Side-chain edits in a minibinder against an archaeal tRNA 2'-O-methylase

The target is a tRNA 2'-O-methylase from Euryarchaeota: MREPSGQWLDLLQEAGCSRSVIRHCMTVRDAVLGYDKRSFAETGLLEAGALLHDIGRGITHGIAHAQAGAMYCRRRGLPEAVARIVECHLGAGLTADECTLLRLLPIDCIPRTIEEKMVANADNLVAGERIIHIEERMMRSFHLPRHLKKRLFHLWLEMEIIRRSPIK

The first template is this 88-residue minibinder: EARKFKLTEKEFREIYEFQQKLGRIVGLPFPDDPEELRKLVRAAKHEGNAELYEWMLELSKRLERAGLDDELDKFMFLFAKLFTSEDN

Predicted starting complex, target first:
Amino acid sequence: MREPSGQWLDLLQEAGCSRSVIRHCMTVRDAVLGYDKRSFAETGLLEAGALLHDIGRGITHGIAHAQAGAMYCRRRGLPEAVARIVECHLGAGLTADECTLLRLLPIDCIPRTIEEKMVANADNLVAGERIIHIEERMMRSFHLPRHLKKRLFHLWLEMEIIRRSPIK
Amino acid sequence: EARKFKLTEKEFREIYEFQQKLGRIVGLPFPDDPEELRKLVRAAKHEGNAELYEWMLELSKRLERAGLDDELDKFMFLFAKLFTSEDN
Repeated sequence: MREPSGQWLDLLQEAGCSRSVIRHCMTVRDAVLGYDKRSFAETGLLEAGALLHDIGRGITHGIAHAQAGAMYCRRRGLPEAVARIVECHLGAGLTADECTLLRLLPIDCIPRTIEEKMVANADNLVAGERIIHIEERMMRSFHLPRHLKKRLFHLWLEMEIIRRSPIK
Repeated sequence: EARKFKLTEKEFREIYEFQQKLGRIVGLPFPDDPEELRKLVRAAKHEGNAELYEWMLELSKRLERAGLDDELDKFMFLFAKLFTSEDN
């Protein structure tokens, strides 16, 4: 796996991310770039999105870190496509209504582009600095509301289908 | 490093029977033979075959539409376990 882009690592440090958060982001980057690639996704966008997905953890450690990280990326002038990856990475995303119930900004945070889905799914298959299987992710997610567990499982199935299907 | 485990023959058969029942309930074809499911799982994991994943996504959607929420929950965990287990 090629070395991560230094500019993104520098940005994580500037945002206040701990060494463990940075190592986690590097693991997710390795996982997503190791995904069996087809011509579906833009590699530079995947790398930026994966490395920066937890940048909001320099600001807050709570559930708001996805939206905070996206706001940080926008304030730093990063492309909207990168900010959207960061915004949508929690589990398999949150609807605007779910964000309201969680006291977040009431915006749609469901991953929709291939890059958004790939980064969210890769993050779901990493625990700290360790790549995990879907079984461990489902066990770690046991206590979540059923609709969130289902969304997570469906995202994983969708990514496995795309990874294995012929290009059309 | 991901955890490694094998399903016992009993555990595999229970998963097969549960999934066969769900397929019948929602009108999806399912292998009549547990060894055919085992072959499909191997094909999915090792041969780049999306067919079983596509079938499982459709089963999951039909369970949801039918309001079979407890069945959907159990299905998700059992299939995650099935795909993670080591081959026999």

Every structure and binding outcome described here comes from computation, and none from a laboratory measurement.

What does p.Ser60Gln + p.Asp69Tyr do to the binder? The mutant is predicted to bind worse. On the binder's third helix, Gln60 keeps serine's hydrogen bond to target His154 but no longer fits closely against it. On the fourth helix, Tyr69 still lies against target Arg146 but loses the backbone hydrogen bond to it. Binder Tyr53 also slips away from target Trp156 and Glu160, and the cost cannot be assigned to either edit alone.

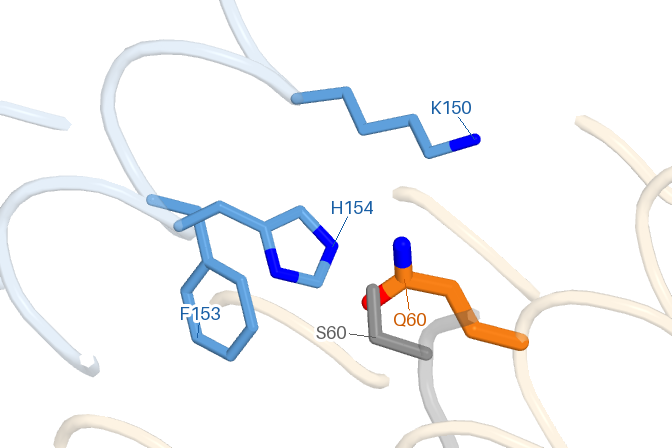
The p.Ser60Gln edit, with the old side chain in gray, the new one in orange, and target Lys150, Phe153 and His154 in blue. The close-ups each come from a single predicted structure, whose polar contacts are dashed; some don't hold up in repeat predictions, and the text doesn't count them.

How does p.Met76Leu fare on the fourth helix? Computed binding goes down sharply. Binder Met76 nestles among target Met138, Lys149, Lys150 and Phe153. Leucine loses Lys149, and neighboring binder Phe75 loses Phe153. Leucine is hydrophobic too, so the likely issue is shape: a shorter, branched side chain may not reach where flexible methionine does.

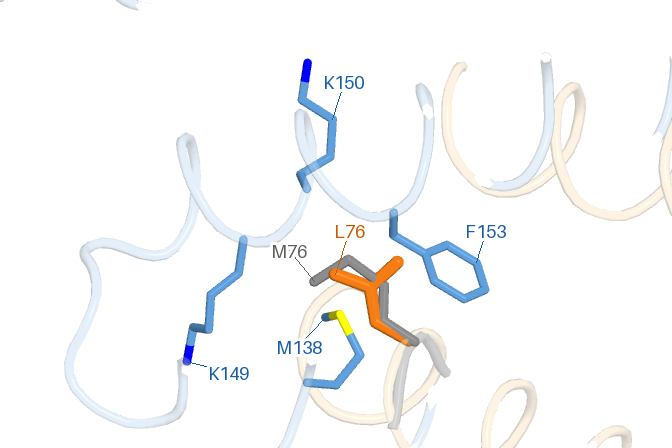
The p.Met76Leu edit with target Met138, Lys149, Lys150 and Phe153.

What about p.Phe77Leu + p.Ala80Lys, further along that helix? This mutant comes out far behind in the prediction. The binder's Phe77 ring rests on target Met138, Met139 and Phe142, whereas leucine finds no lasting partner. Lys80 keeps alanine's contact with target Glu135 but loses Ile134. Uncovering a hydrophobic patch and putting a long side chain in a small one's place could both contribute.

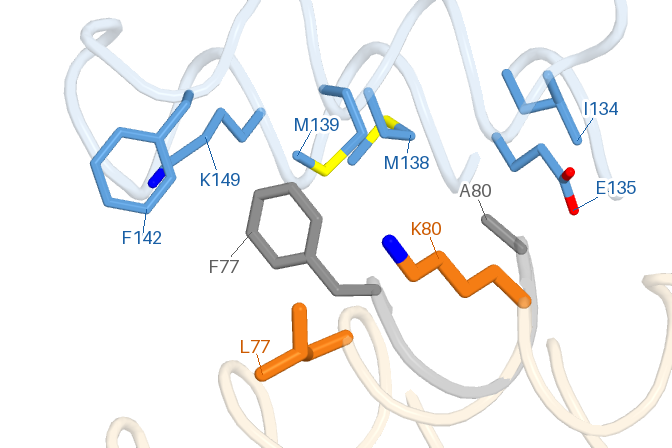
The p.Phe77Leu + p.Ala80Lys edits with target Ile134, Glu135, Met138, Met139 and Phe142.

Does p.Asp69Thr make a difference? Predicted binding stays about the same, and the template is unchanged. Threonine preserves aspartate's close fit and backbone hydrogen bond with target Arg146, and adds further hydrogen bonding to it. The negative charge at binder position 69 therefore looks dispensable, or at least replaceable by a polar contact.

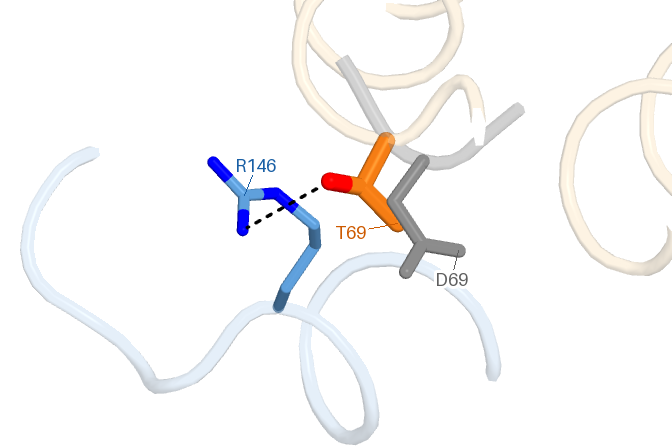
The p.Asp69Thr edit beside target Arg146.

What happens with p.Arg3Asn, in the binder's opening loop? The mutant comes out roughly level in the prediction and is not kept. Arg3 only grazes target His133, and asparagine makes no persistent contact, so there seems to be little to lose.

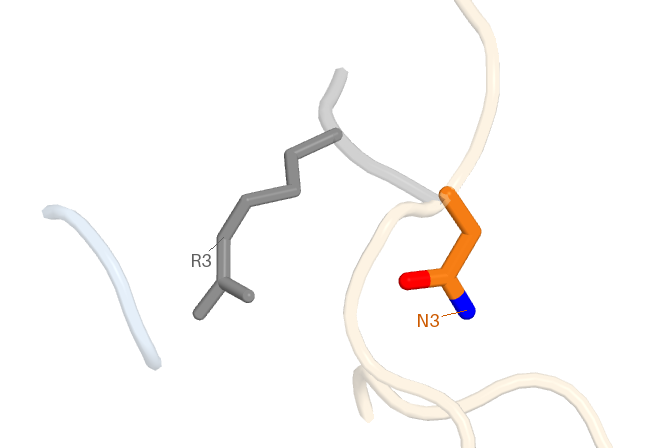
The p.Arg3Asn edit, with the old binder laid onto the new pose and no target residue near enough to draw.

Where does p.Glu1Met + p.Leu57Ala land? It is expected to be a weaker binder. Binder residue 1 only skims the target near Ile131 in either form. Leu57, on the third helix, sits against target His154, Leu157 and Ile161, while alanine hardly reaches Leu157 and Ile161. Lost hydrophobic contact is the likelier cause, although the edits are not tested apart.

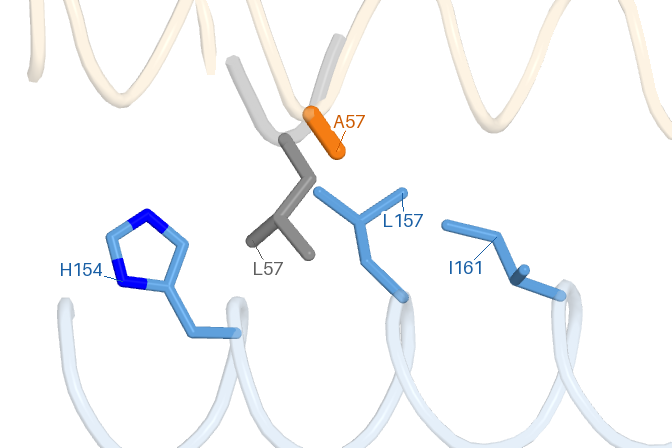
The p.Leu57Ala edit with target His154, Leu157 and Ile161.

What is the effect of p.Tyr53Gly + p.Leu72Asp? The mutant is predicted to bind far worse. Binder Tyr53 spreads across target Trp156, Leu157, Glu160, Ile161 and Arg164. Glycine leaves that surface nearly bare and may also loosen the third helix. Binder Asp72 trades leucine's nonpolar contact with target Lys150 for a salt bridge, which evidently does not make up for the combined losses.

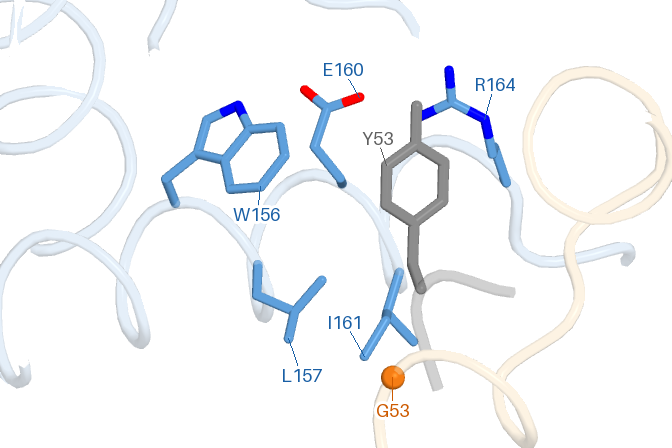
The p.Tyr53Gly edit with target Trp156, Leu157, Glu160, Ile161 and Arg164.

How about p.Asn49Trp + p.Asp73Ser? Computed binding goes down by a large margin. Binder loop residue 49 merely brushes target Arg164 before and after. Binder Ser73, however, gives up aspartate's salt bridge to target Lys149 and makes only a glancing contact with Arg146. That suggests a need for negative charge at 73, though the bulky tryptophan may carry its own cost.

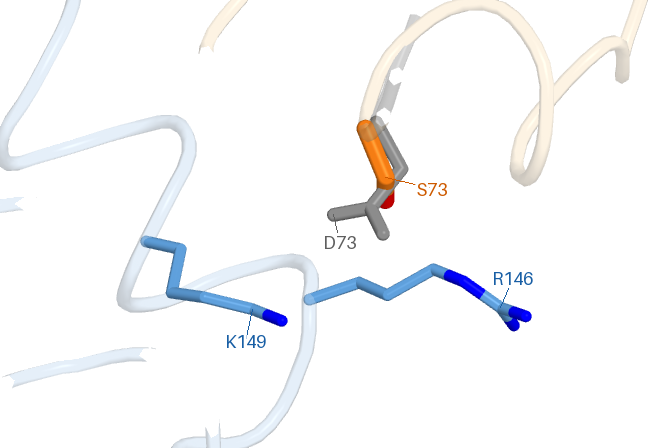
The p.Asp73Ser edit with target Arg146 and Lys149.

What does a proline do, in p.Asp69Pro? The prediction hardly moves, so the template stays. Proline lies against target Arg146 without the backbone hydrogen bond that aspartate makes. That bond thus appears optional, and its loss alone probably does not explain the earlier Tyr69 mutant.

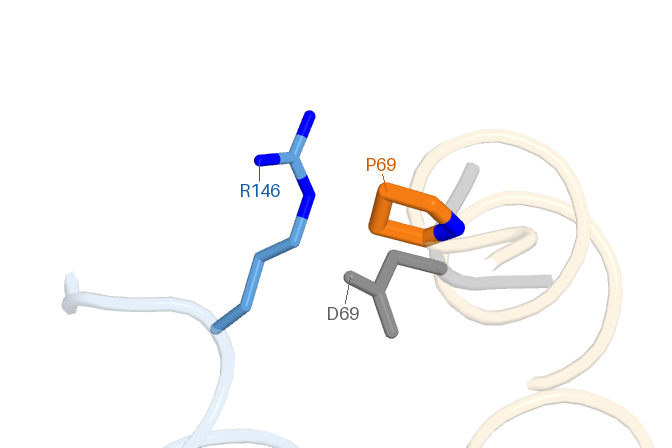
The p.Asp69Pro edit beside target Arg146.

How does p.Arg3Tyr + p.Met76His compare with the template? It is expected to be a much weaker binder. Binder Tyr3 has no stable partner on the target, just like the asparagine that makes little difference there. Binder His76 stays against target Lys150 and Phe153 but loses Met138 and Lys149. Together with the leucine result, this points to position 76, where a rigid, more polar ring seems a poor substitute for methionine.

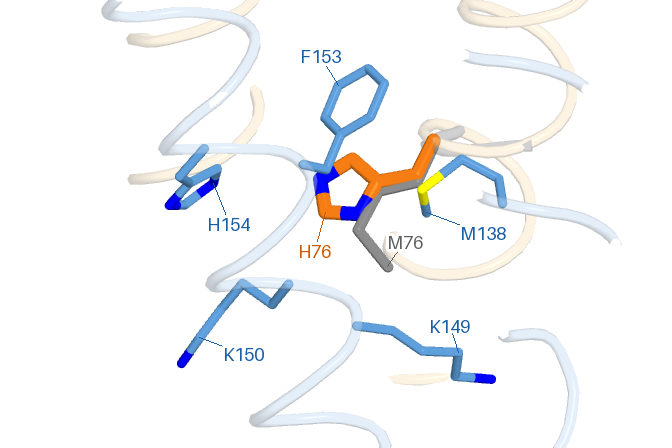
The p.Met76His edit with target Met138, Lys149, Lys150, Phe153 and His154.

What if two acids are lengthened, with p.Asp69Glu + p.Asp73Glu? This mutant is predicted to bind better and becomes the template. Binder Glu69 loses the backbone hydrogen bond to target Arg146 but stays against it and gains a salt bridge to Lys150. Binder Glu73 keeps the bridge to target Lys149 and adds another to Arg146. An extra methylene plausibly lets the same charges reach more of this basic cluster, though each edit's share is unknown.

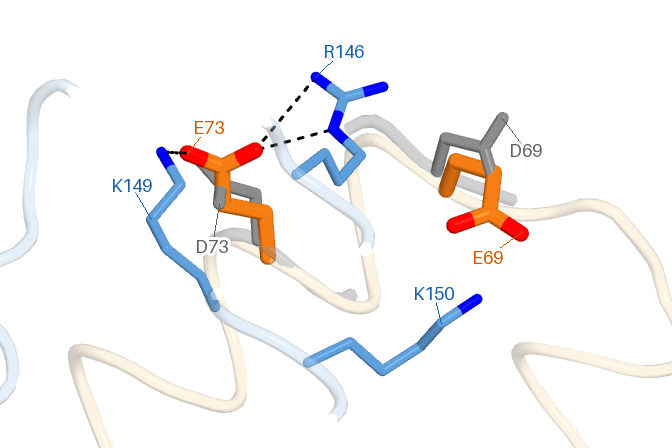
The p.Asp69Glu + p.Asp73Glu edits with target Arg146, Lys149 and Lys150.

What comes of p.Phe83Tyr + p.Thr84Ser, toward the end of the fourth helix? Computed binding goes up, and both edits join the template. Binder Tyr83 keeps the ring's contact with target Trp156, and its added hydroxyl allows a hydrogen bond to Glu160. Binder Ser84 still touches target His133 and hydrogen-bonds to the backbone of Glu135, though it fits against Glu135 less closely than threonine. Elsewhere, binder Arg3 gains a salt bridge to Glu135. The new polar contacts may explain the gain, but neither edit is tested alone.

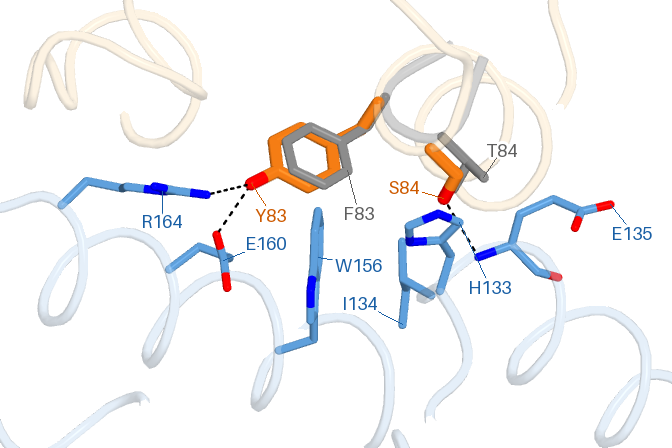
The p.Phe83Tyr + p.Thr84Ser edits with target His133, Glu135, Trp156 and Glu160.

What does p.Met56Ala do on the third helix? The mutant comes out ahead in the prediction and is the new template. Methionine and alanine both touch target Leu157, so the contacts at position 56 do not explain the result. Nearby, binder Tyr53 regains target Trp156 and hydrogen-bonds to Arg164, and binder Glu54 returns to target Ile161, while binder Ser60 loses its hydrogen bond to target His154. Removing bulk may let the neighboring side chains settle more favorably.

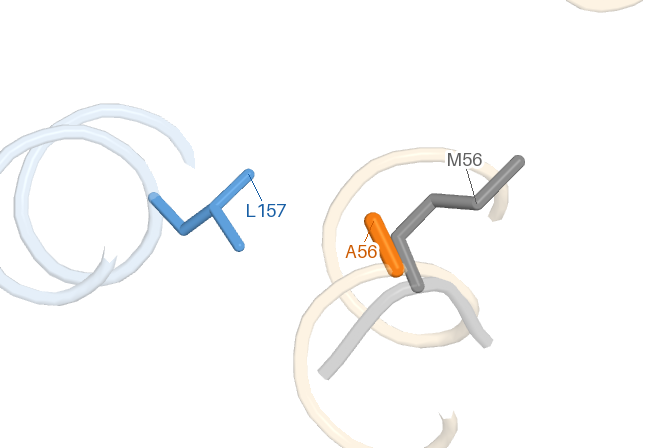
The p.Met56Ala edit beside target Leu157.

Does p.Ser60Val + p.Phe79Tyr shift the prediction? Computed binding is essentially unchanged, and neither edit is kept. Binder Val60 touches target Phe153 in place of His154. On the fourth helix, Tyr79 covers the same target residues as phenylalanine, namely Phe153, Trp156 and Leu157, and its hydroxyl gains no bond to the target. Both edits look tolerated, although opposing effects could be canceling.

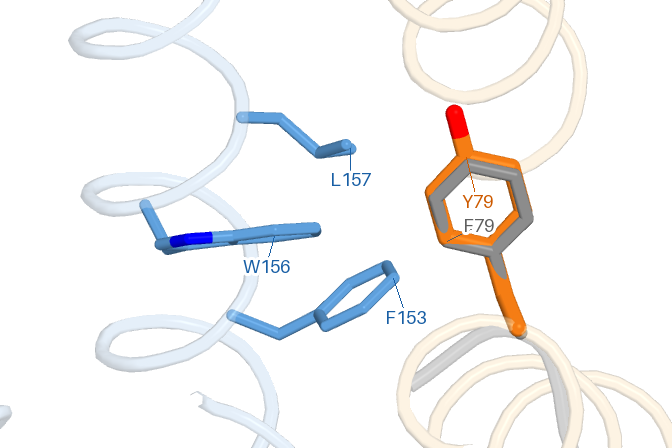
The p.Phe79Tyr edit with target Phe153, Trp156 and Leu157.

Where does p.Ala80Lys + p.Ser84Leu stand? It falls far behind the template in the prediction. Binder Lys80 keeps target Ile134 and Glu135 and now reaches Met138, while binder Phe77 loses both Met138 and Met139. Binder Leu84 rests on target His133 and Glu135 but lacks serine's hydrogen bond to the Glu135 backbone. Lysine may be crowding Phe77 off its patch, and the missing bond may add to the cost. Both mutants carrying Lys80 fare poorly, but each has a second edit.

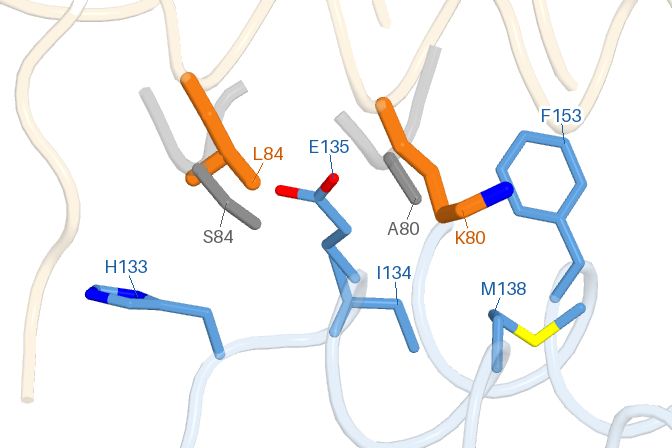
The p.Ala80Lys + p.Ser84Leu edits with target His133, Ile134, Glu135, Met138 and Phe153.

The best design overall carries p.Met56Ala + p.Asp69Glu + p.Asp73Glu + p.Phe83Tyr + p.Thr84Ser. It is predicted to bind far better than the starting design, and its interface is modelled with confidence.

Its sequence is: EARKFKLTEKEFREIYEFQQKLGRIVGLPFPDDPEELRKLVRAAKHEGNAELYEWALELSKRLERAGLEDELEKFMFLFAKLYSSEDN

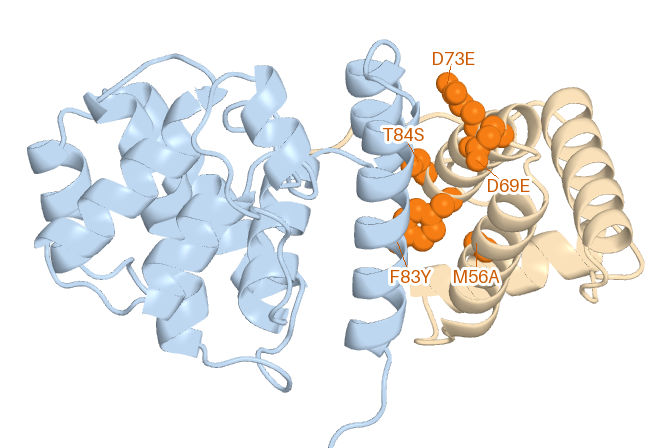
The whole final complex, with the target in pale blue, the binder in pale orange, and the side chains that differ from the start as orange spheres.

For this target, the predictions favor a hydrophobic face built from the binder's third and fourth helices. The clearest preference is for methionine at 76, among target Met138, Lys149, Lys150 and Phe153, where even leucine is costly. Paired edits also support an aromatic ring at 77 over target Met138, Met139 and Phe142, and large side chains such as Tyr53 and Leu57 over target Leu157 and Ile161. Small residues seem to suit the spaces beside them: alanine outperforms methionine at 56 and looks the safer choice at 80.

Around that face, the predictions favor acids opposite target Arg146, Lys149 and Lys150, with glutamates at binder positions 69 and 73 preferred as a pair. The charge appears more important at 73, since 69 also accepts threonine or proline. Tyr83 and Ser84 are likewise favored together, with the ring on target Trp156 and the serine bonded to the backbone of target Glu135. Binder position 3 seems to matter little. The predictions argue against replacing Met76 with leucine or histidine and, less directly, against shrinking 53, 57 or 77, removing the charge at 73, placing lysine at 80, or giving up the hydroxyl at 84.